Computed substitutions in a three-helix minibinder against a phosphotyrosine phosphatase I domain protein

The target was a phosphotyrosine protein phosphatase I domain-containing protein from Leuconostoc fallax. The site posed a mixed chemical problem: small apolar patches, formed by proline, isoleucine, alanine, valine and a tyrosine ring, lay among acidic side chains and a few basic ones. A binder had to bury greasy side chains in the patches while placing charges of the correct sign around them. Both the structures and the binding effects given here were computed, and no experiment has tested them.

Target sequence: MQIYFISTNDSSRSKMAEGFAKVILPTSWIIKSAGVSADKISPYAIQVMSEVGIDIAEEPSQSIDDTILTNSDVVVSLSRDAKSKTLALPTSVQAVHWPLNDPAMATGSEKQKVAAFREIRDEIKQYVTNIRDEYRQ

The starting binder had 75 residues and met the target through its first and third helices and nearby loops.

Starting binder sequence: SILRRLSKKQFRRLMRRLFNLMVAQKDGEDDDDEGMSAEEAAEADAILAGAGINVRQPEEALYYLVYTYRDNFSQ

Folding the sequences together gives this model.
């Protein structure tokens, strides 16, 4: 099984999804992430994932690769612009959309920004756990 | 640099330390060692000082640490 998590920048949402998937899903599964326009990994994402014992800093942010899109079993979009990249995929690819707020757009104090990243982290963990539960016998 | 030879555990401690300093500085609050023992904070401070990292600019130090650490895995 190969799953491709895609978002706007591969800096937070798709990186957190990749991190959880590598821990929660079978180790034989191939997990990759990308962004419509790759950008620097967010220190906020690194920090909130470290709080739950998952290191994501090792994985560089990457742009979407069309070959990976068409060779994946499942493509998960975590942003509207990433969803647009799934509209013309072959029928062999299952396209899934998780409507998630961009935690980088949160306003307020730094503590409020961190809380927004934790909230999205926890939502993503639940989505990935649901994948695991759907594929259990 | 010493930052290129960090273990995963050391990296997490340095990240936590610098992140806490950045949050405290940006929010105008006292330094917060949340999620760290005094020994862990002292070890992180010693590594940062030995690497010449300016902890008075913790946001810049965070990005530098992330780039230096990630380069070790991409080479």
């Amino acid at each position: 099984m190969q799953i491709y998590f895609i978002s706007t920048n591969d800096s937070s949402r798709s990186k957190m999804a990749e991190g959880f998937a590598k821990v929660i899903l079978p180790t034989s599964w191939i997990i990759k992430s990308a962004g419509v326009s790759a950008d620097k990994i967010s220190p906020y994402a690194i920090q909130v994932m470290s709080e739950v014992g998952i290191d994501i800093a090792e994985e560089p942010s990457q742009s979407i690769d069309d070959t990976i899109l068409t060779n994946s079993d499942v493509v998960v979009s975590l942003s509207r612009d990433a969803k647009s990249k799934t509209l013309a995929l072959p029928t062999s690819v299952q396209a899934v959309h998780w409507p998630l707020n961009d935690p980088a757009m949160a306003t307020g104090s730094e503590k409020q920004k961190v809380a927004a990243f934790r909230e999205i982290r926890d939502e993503i963990k639940q989505y990935v756990t649901n994948i695991r539960d759907e594929y259990r016998q | 640099s010493i930052l290129r030879r960090l273990s995963k555990k050391q990296f997490r401690r340095l990240m936590r330390r610098l992140f806490n300093l950045m949050v405290a500085q940006k929010d105008g609050e006292d330094d917060d060692d949340e999620g760290m023992s005094a020994e862990e904070a002292a070890e992180a401070d010693a590594i940062l000082a030995g690497a010449g990292i300016n902890v008075r600019q913790p946001e810049e130090a965070l990005y530098y640490l992330v780039y230096t650490y990630r380069d070790n895995f991409s080479q």

In each round, substitutions were made in the best design so far, called the template.

Round 1 combined Lys8Glu + Val23Ala, both in helix 1. Lys8 had formed a salt bridge with target Glu58, and Val23 had packed against target Glu110 and Lys111. Probably, Lys8Glu + Val23Ala left the binder binding the target less tightly, so the template stayed unchanged. The model gave no dependable placement for either new side chain. A likely factor was charge, since Glu8 would have put a negative group where Lys8 had met an acid.

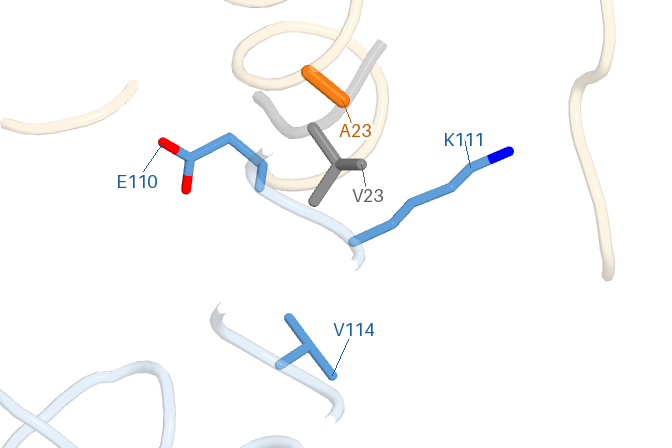
Close-up of Val23Ala with target Glu110, Lys111 and Val114; the old side chain is gray, the new one orange and the target's residues blue. The close-ups each come from a single predicted structure, whose polar contacts are dashed; the text counts only contacts that most of the models share.

Round 2 combined Met15His + Asp27Glu in helix 1. Met15 had packed on target Pro43 and Ile46; Asp27 had packed on target Ser109 and Glu110 and hydrogen-bonded to the backbone of Glu110 and Lys111. As a result of Met15His + Asp27Glu, predicted affinity increased, and both were carried forward. His15 kept its apolar neighbors and added packing and a hydrogen bond to target Gln47, whereas Glu27 kept only its contacts with Glu110. The polar, aromatic histidine plausibly suited this mixed surface, although the pair alone could not assign credit.

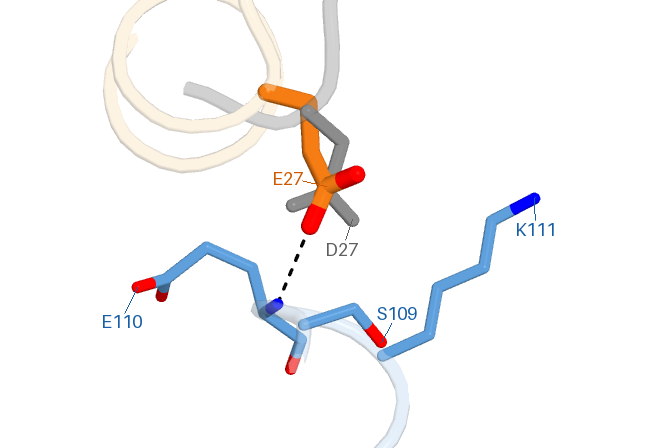
Close-up of Asp27Glu with target Ser109, Glu110 and Lys111.

Round 3 combined Phe19Tyr + Glu27Lys. Phe19, in helix 1, had packed on target Pro43, Tyr44, Gln47 and Val114, and Glu27 had hydrogen-bonded to the backbone of target Glu110. Were the binder to take on Phe19Tyr + Glu27Lys, the predicted result would be a large loss of binding; the template stood. Neither new side chain was placed reliably. Tyrosine's added hydroxyl may have been unwelcome in a largely apolar contact, but the effects were not separated.

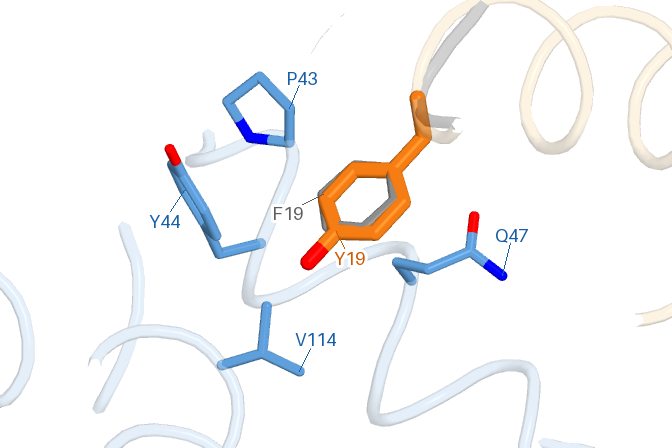
Close-up of Phe19Tyr, laid onto the earlier design's pose, with target Pro43, Tyr44, Gln47 and Val114.

Round 4 combined Glu27Arg + Phe73His. Glu27 still held the backbone of target Glu110, and Phe73, in the C-terminal loop, had packed on target Glu58. It was through Glu27Arg + Phe73His that the binder was modified, and its predicted affinity for the target fell, leaving the template in place. Arg27 kept its packing on Glu110 but lost the hydrogen bond and sat near the like charge of target Lys111, a probable penalty. His73 made only slight contact with Glu58.

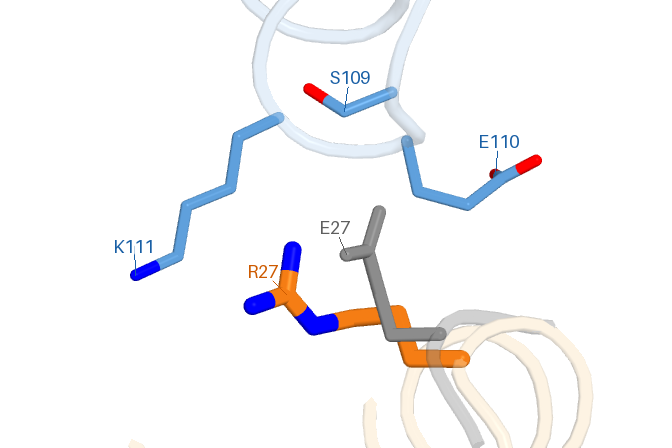
Close-up of Glu27Arg with target Ser109, Glu110 and Lys111.

Round 5 tested Glu27Asp alone, restoring the starting residue in place of the glutamate that had touched only target Glu110. With Glu27Asp in place, the binder plausibly bound the target better, by computed estimate, and the substitution was carried forward. Asp27 again packed on target Ser109 and Glu110 and hydrogen-bonded to the backbone of Glu110 and Lys111. The shorter acid apparently fitted better here. The template now differed from the start only by Met15His, which isolated that substitution as a predicted gain.

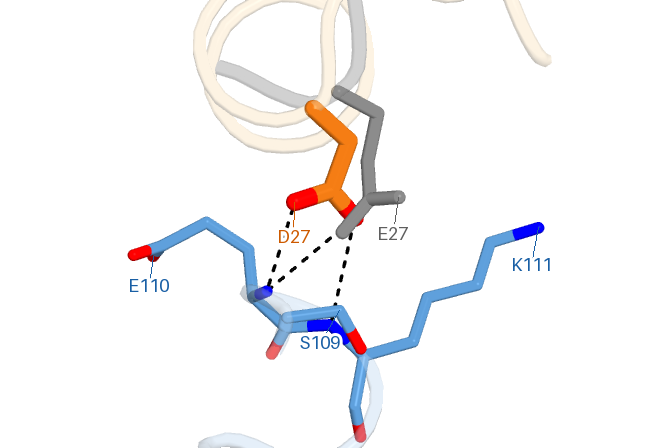
Close-up of Glu27Asp with target Ser109, Glu110 and Lys111.

Round 6 combined Asp27Gln + Tyr69Gln. Asp27 held the two backbone positions just described, and Tyr69, in helix 3, packed on target Ala57. Probably, Asp27Gln + Tyr69Gln left the binder binding the target far less tightly, and the template was kept. No trustworthy placement emerged for either glutamine. Loss of the acid's charge and of the tyrosine's aromatic ring may both have contributed.

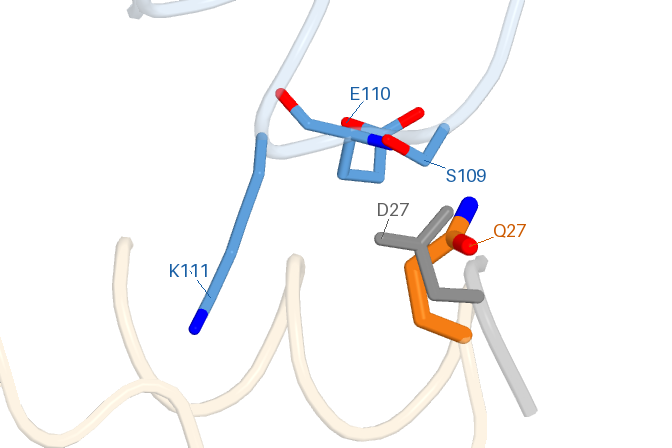
Close-up of Asp27Gln with target Ser109, Glu110 and Lys111.

Round 7 combined Leu62Lys + Phe73Gln. Leu62, in helix 3, had only grazed target Pro43, while Phe73 packed on target Glu58. As a result of Leu62Lys + Phe73Gln, predicted affinity decreased greatly, and neither was adopted. The new side chains could not be placed with confidence. A charged lysine was probably a poor partner for apolar Pro43, though Phe73Gln may have shared the blame.

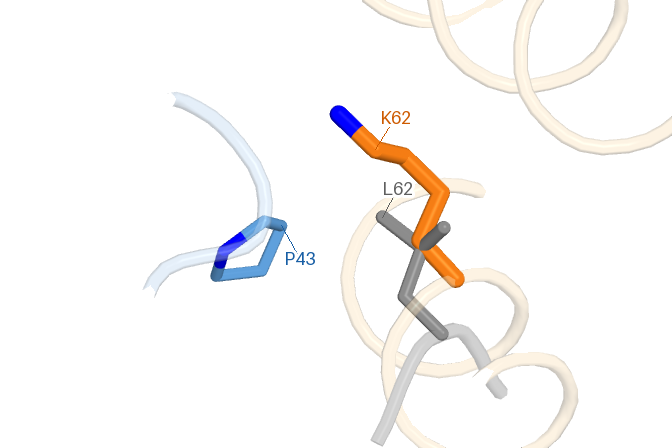
Close-up of Leu62Lys with target Pro43.

Round 8 combined Met22Gln + Tyr69Leu. Met22, in helix 1, had packed on target Tyr44, and Tyr69 on target Ala57. Were the binder to take on Met22Gln + Tyr69Leu, the predicted result would be a large loss of binding; the template stood. Gln22 hydrogen-bonded to target Glu110 instead of covering Tyr44, and Leu69 made little contact with Ala57. The new polar contact apparently did not repay the lost packing.

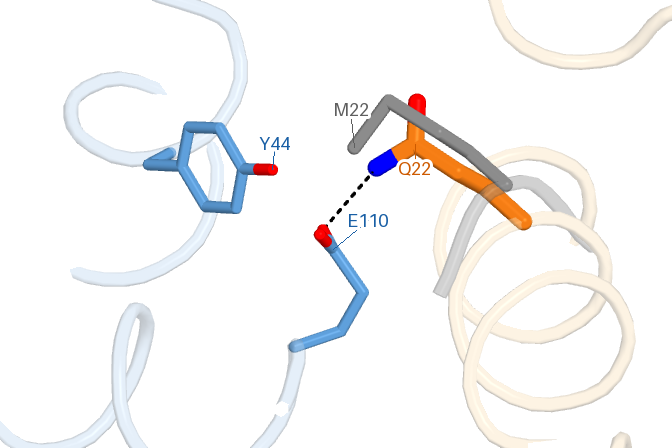
Close-up of Met22Gln with target Tyr44 and Glu110.

Round 9 combined His15Thr + Met22Tyr. His15 had packed on target Pro43, Ile46 and Gln47 and hydrogen-bonded to Gln47; Met22 had packed on target Tyr44. It was through His15Thr + Met22Tyr that the binder was modified, and its predicted affinity for the target fell sharply, so the template remained. Tyr22 reached both Pro43 and Tyr44, but Thr15 only brushed Gln47 and Ser50. Threonine was probably too small to fill histidine's place.

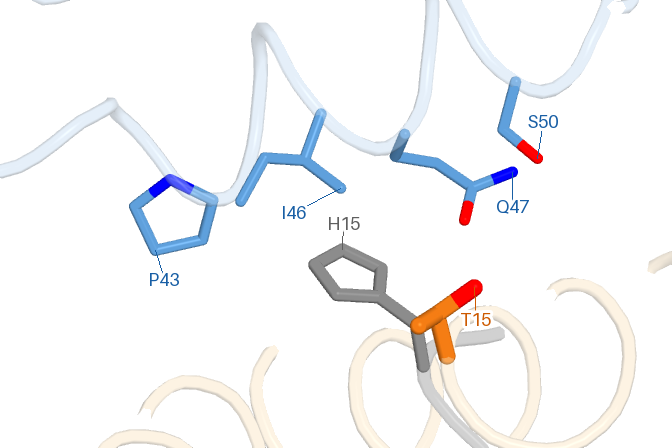
Close-up of His15Thr with target Pro43, Ile46, Gln47 and Ser50.

Round 10 tested Val66Ile alone. Val66, in helix 3, had packed on target Ile46. With Val66Ile in place, the binder plausibly bound the target about the same, by computed estimate, and the template was retained. Ile66 packed on Pro43 as well as Ile46. Both side chains are branched and apolar, which probably explains why the exchange mattered so little.

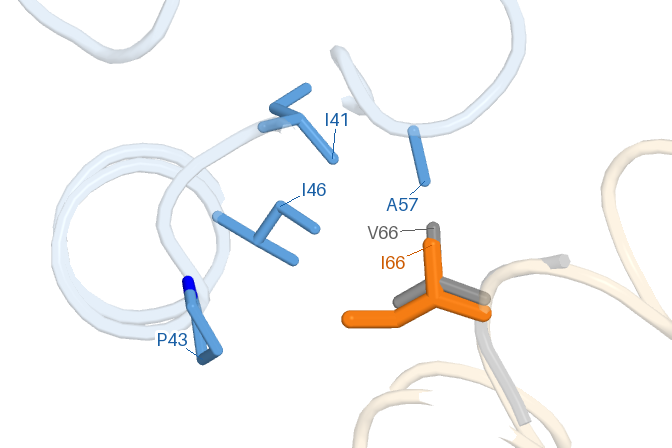
Close-up of Val66Ile with target Ile41, Pro43, Ile46 and Ala57.

Round 11 combined His15Met + Glu29Asp. His15 had its contacts with target Pro43, Ile46 and Gln47, and Glu29, in the loop after helix 1, formed a salt bridge with target Lys111. Probably, His15Met + Glu29Asp left the binder binding the target far less tightly, and neither was kept. Met15 touched only Ile46, while Asp29 preserved the salt bridge. Losing the polar partner for Gln47 was a likely contributor, in line with the earlier gain from histidine.

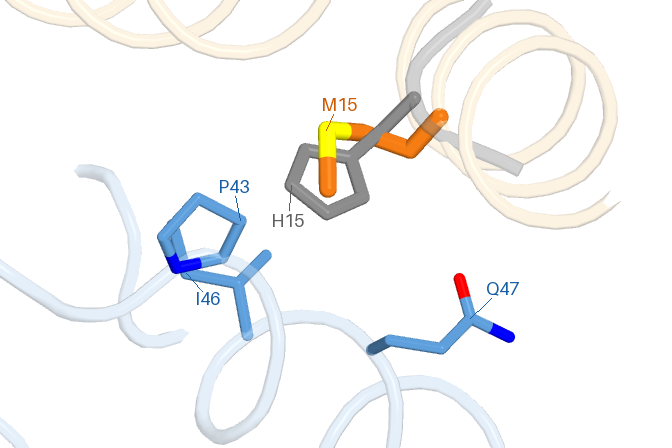
Close-up of His15Met with target Pro43, Ile46 and Gln47.

Round 12 combined Arg70Phe + Phe73Lys. Arg70, in helix 3, had packed on target Glu58 and Pro60, and Phe73 on target Glu58. As a result of Arg70Phe + Phe73Lys, predicted affinity decreased greatly, and the template held its place. Phe70 packed on target Ile41, Glu59 and Pro60, and Lys73 scarcely met Glu58. Removing arginine's positive charge from this acidic edge may have been costly.

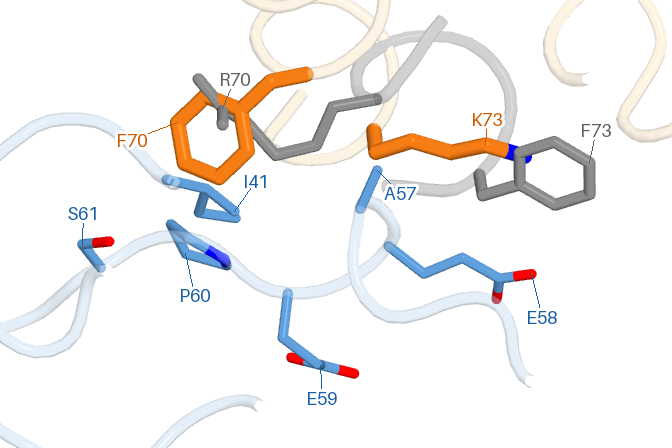
Close-up of Arg70Phe + Phe73Lys with target Ile41, Ala57, Glu58, Glu59, Pro60 and Ser61.

Round 13 combined Tyr69His + Arg70Phe. Tyr69 packed on target Ala57, and Arg70 on target Glu58 and Pro60. Were the binder to take on Tyr69His + Arg70Phe, the predicted result would be a loss of binding; the template was unchanged. His69 still packed on Ala57, and Phe70 spread over Ile41, Ala57, Glu58, Glu59 and Pro60. Wider packing was thus no remedy, perhaps because arginine's charge was again missing and the binder's Arg12 also lost its salt bridge with target Asp55.

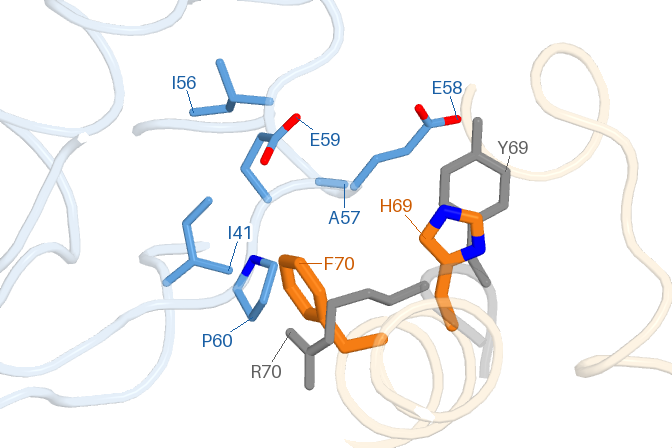
Close-up of Arg70Phe + Tyr69His with target Ile41, Ile56, Ala57, Glu58, Glu59 and Pro60.

Round 14 combined Arg12Asn + Phe19Ile in helix 1. Arg12 had formed a salt bridge with target Asp55, and Phe19 had packed on target Pro43, Tyr44, Gln47 and Val114. It was through Arg12Asn + Phe19Ile that the binder was modified, and its predicted affinity for the target fell steeply, so both were dropped. Neither replacement had a dependable placement. Asparagine could not supply the lost charge, nor isoleucine the aromatic ring.

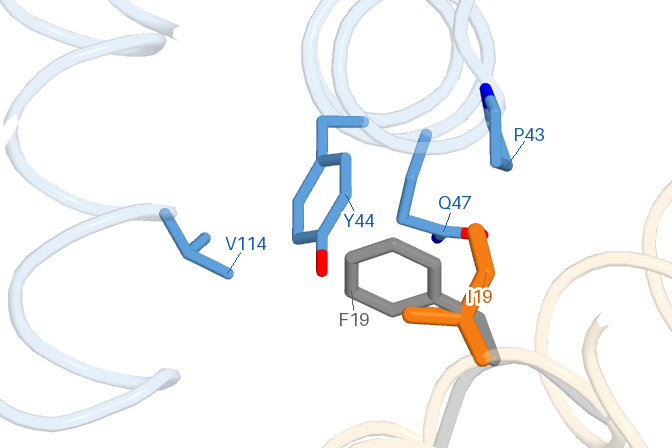
Close-up of Phe19Ile, laid onto the earlier design's pose, with target Pro43, Tyr44, Gln47 and Val114.

Round 15 combined Arg16Pro + Phe73Met. Arg16, within helix 1, had packed on target Gln47, and Phe73 on target Glu58. With Arg16Pro + Phe73Met in place, the binder plausibly bound the target much worse, by computed estimate, and the template was kept. Neither residue was placed convincingly. Proline disfavors the interior of a helix, so it may have disturbed the binder's main contact surface.

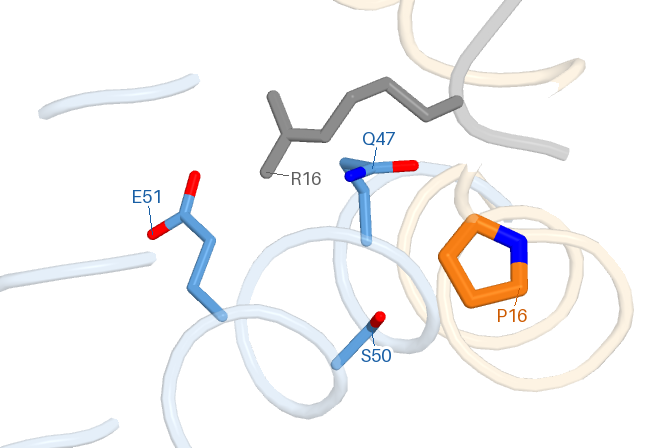
Close-up of Arg16Pro, laid onto the earlier design's pose, with target Gln47, Ser50 and Glu51.

Round 16 tested Asp30Glu alone, in the loop after helix 1, where Asp30 had no steady contact with the target. Probably, Asp30Glu left the binder binding the target about as tightly, and the template was retained. Glu30 had no steady contact either. The conserved negative charge and the distance from the target both fit this result.

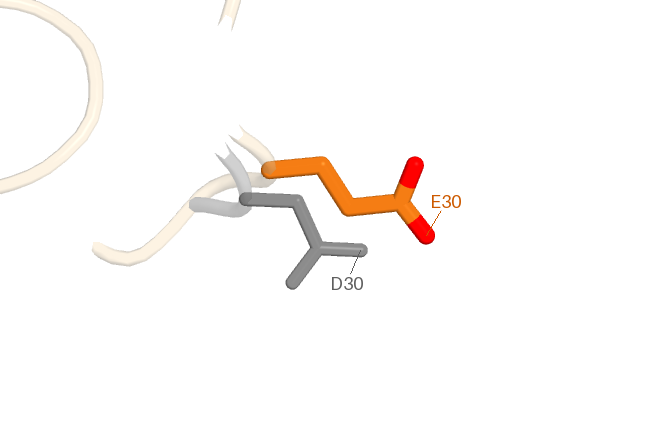
Close-up of Asp30Glu, with no target residue close enough to be drawn.

Round 17 combined Asp33Asn, in the same loop, with Thr68Glu, in helix 3. Neither original residue had touched the target steadily. As a result of Asp33Asn + Thr68Glu, predicted affinity increased, and both were carried forward. Neither new side chain gained a steady contact, so the interface does not explain the gain, and the two effects remain unseparated.

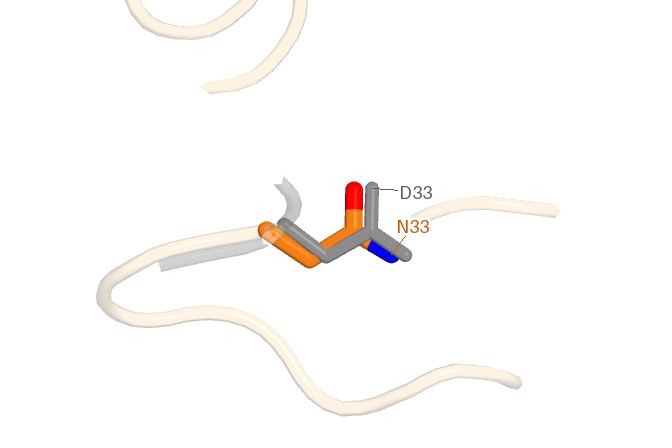
Close-up of Asp33Asn, with no target residue close enough to be drawn.

The best design overall was this last one, carrying Met15His + Asp33Asn + Thr68Glu relative to the start. It was predicted to bind far better than the starting binder.

Final binder sequence: SILRRLSKKQFRRLHRRLFNLMVAQKDGEDDDNEGMSAEEAAEADAILAGAGINVRQPEEALYYLVYEYRDNFSQ

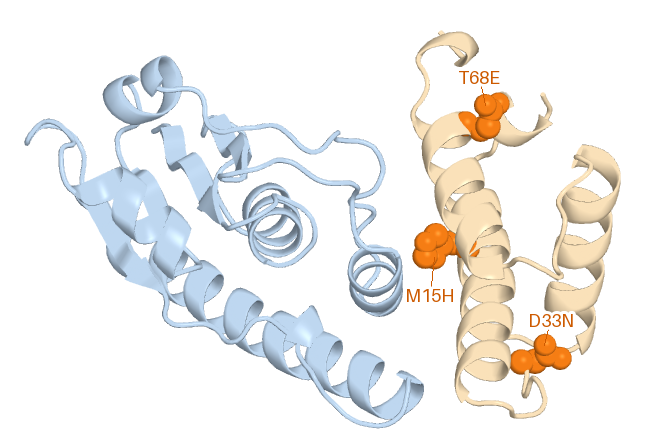
The whole final complex, with the target pale blue, the binder pale orange and the side chains that differ from the start shown as orange spheres.

Taken together, the predictions favored a binder whose first helix carried most of the interface. Position 15 called for histidine, which met target Pro43, Ile46 and Gln47 together; methionine was computed to be weaker, and threonine failed alongside another substitution. Position 27 called for aspartate, which reached the backbone of target Glu110 and Lys111. Glutamate was predicted to be weaker in a direct comparison, and lysine, arginine and glutamine all fared poorly in pairs.

Other lessons are less certain, because the substitutions came in pairs. The models favored keeping Phe19 over target Pro43, Tyr44, Gln47 and Val114, and Met22 over Tyr44. They also favored an apolar residue at position 62 and tyrosine at 69, beside Ala57. Basic residues at 8, 12 and 70 suited the acidic stretch around Asp55 and Glu58. Position 66 accepted either valine or isoleucine. Phe73 was never replaced on its own, and it had no steady contact in the final model, so its importance is unclear.

What the predictions advise against is placing an acid near target Glu58, a basic residue at position 27 near Lys111, or proline within helix 1. They also caution against counting contacts: a broader apolar surface at position 70 did not rescue binding, and one gain arose where no contact changed at the substituted positions.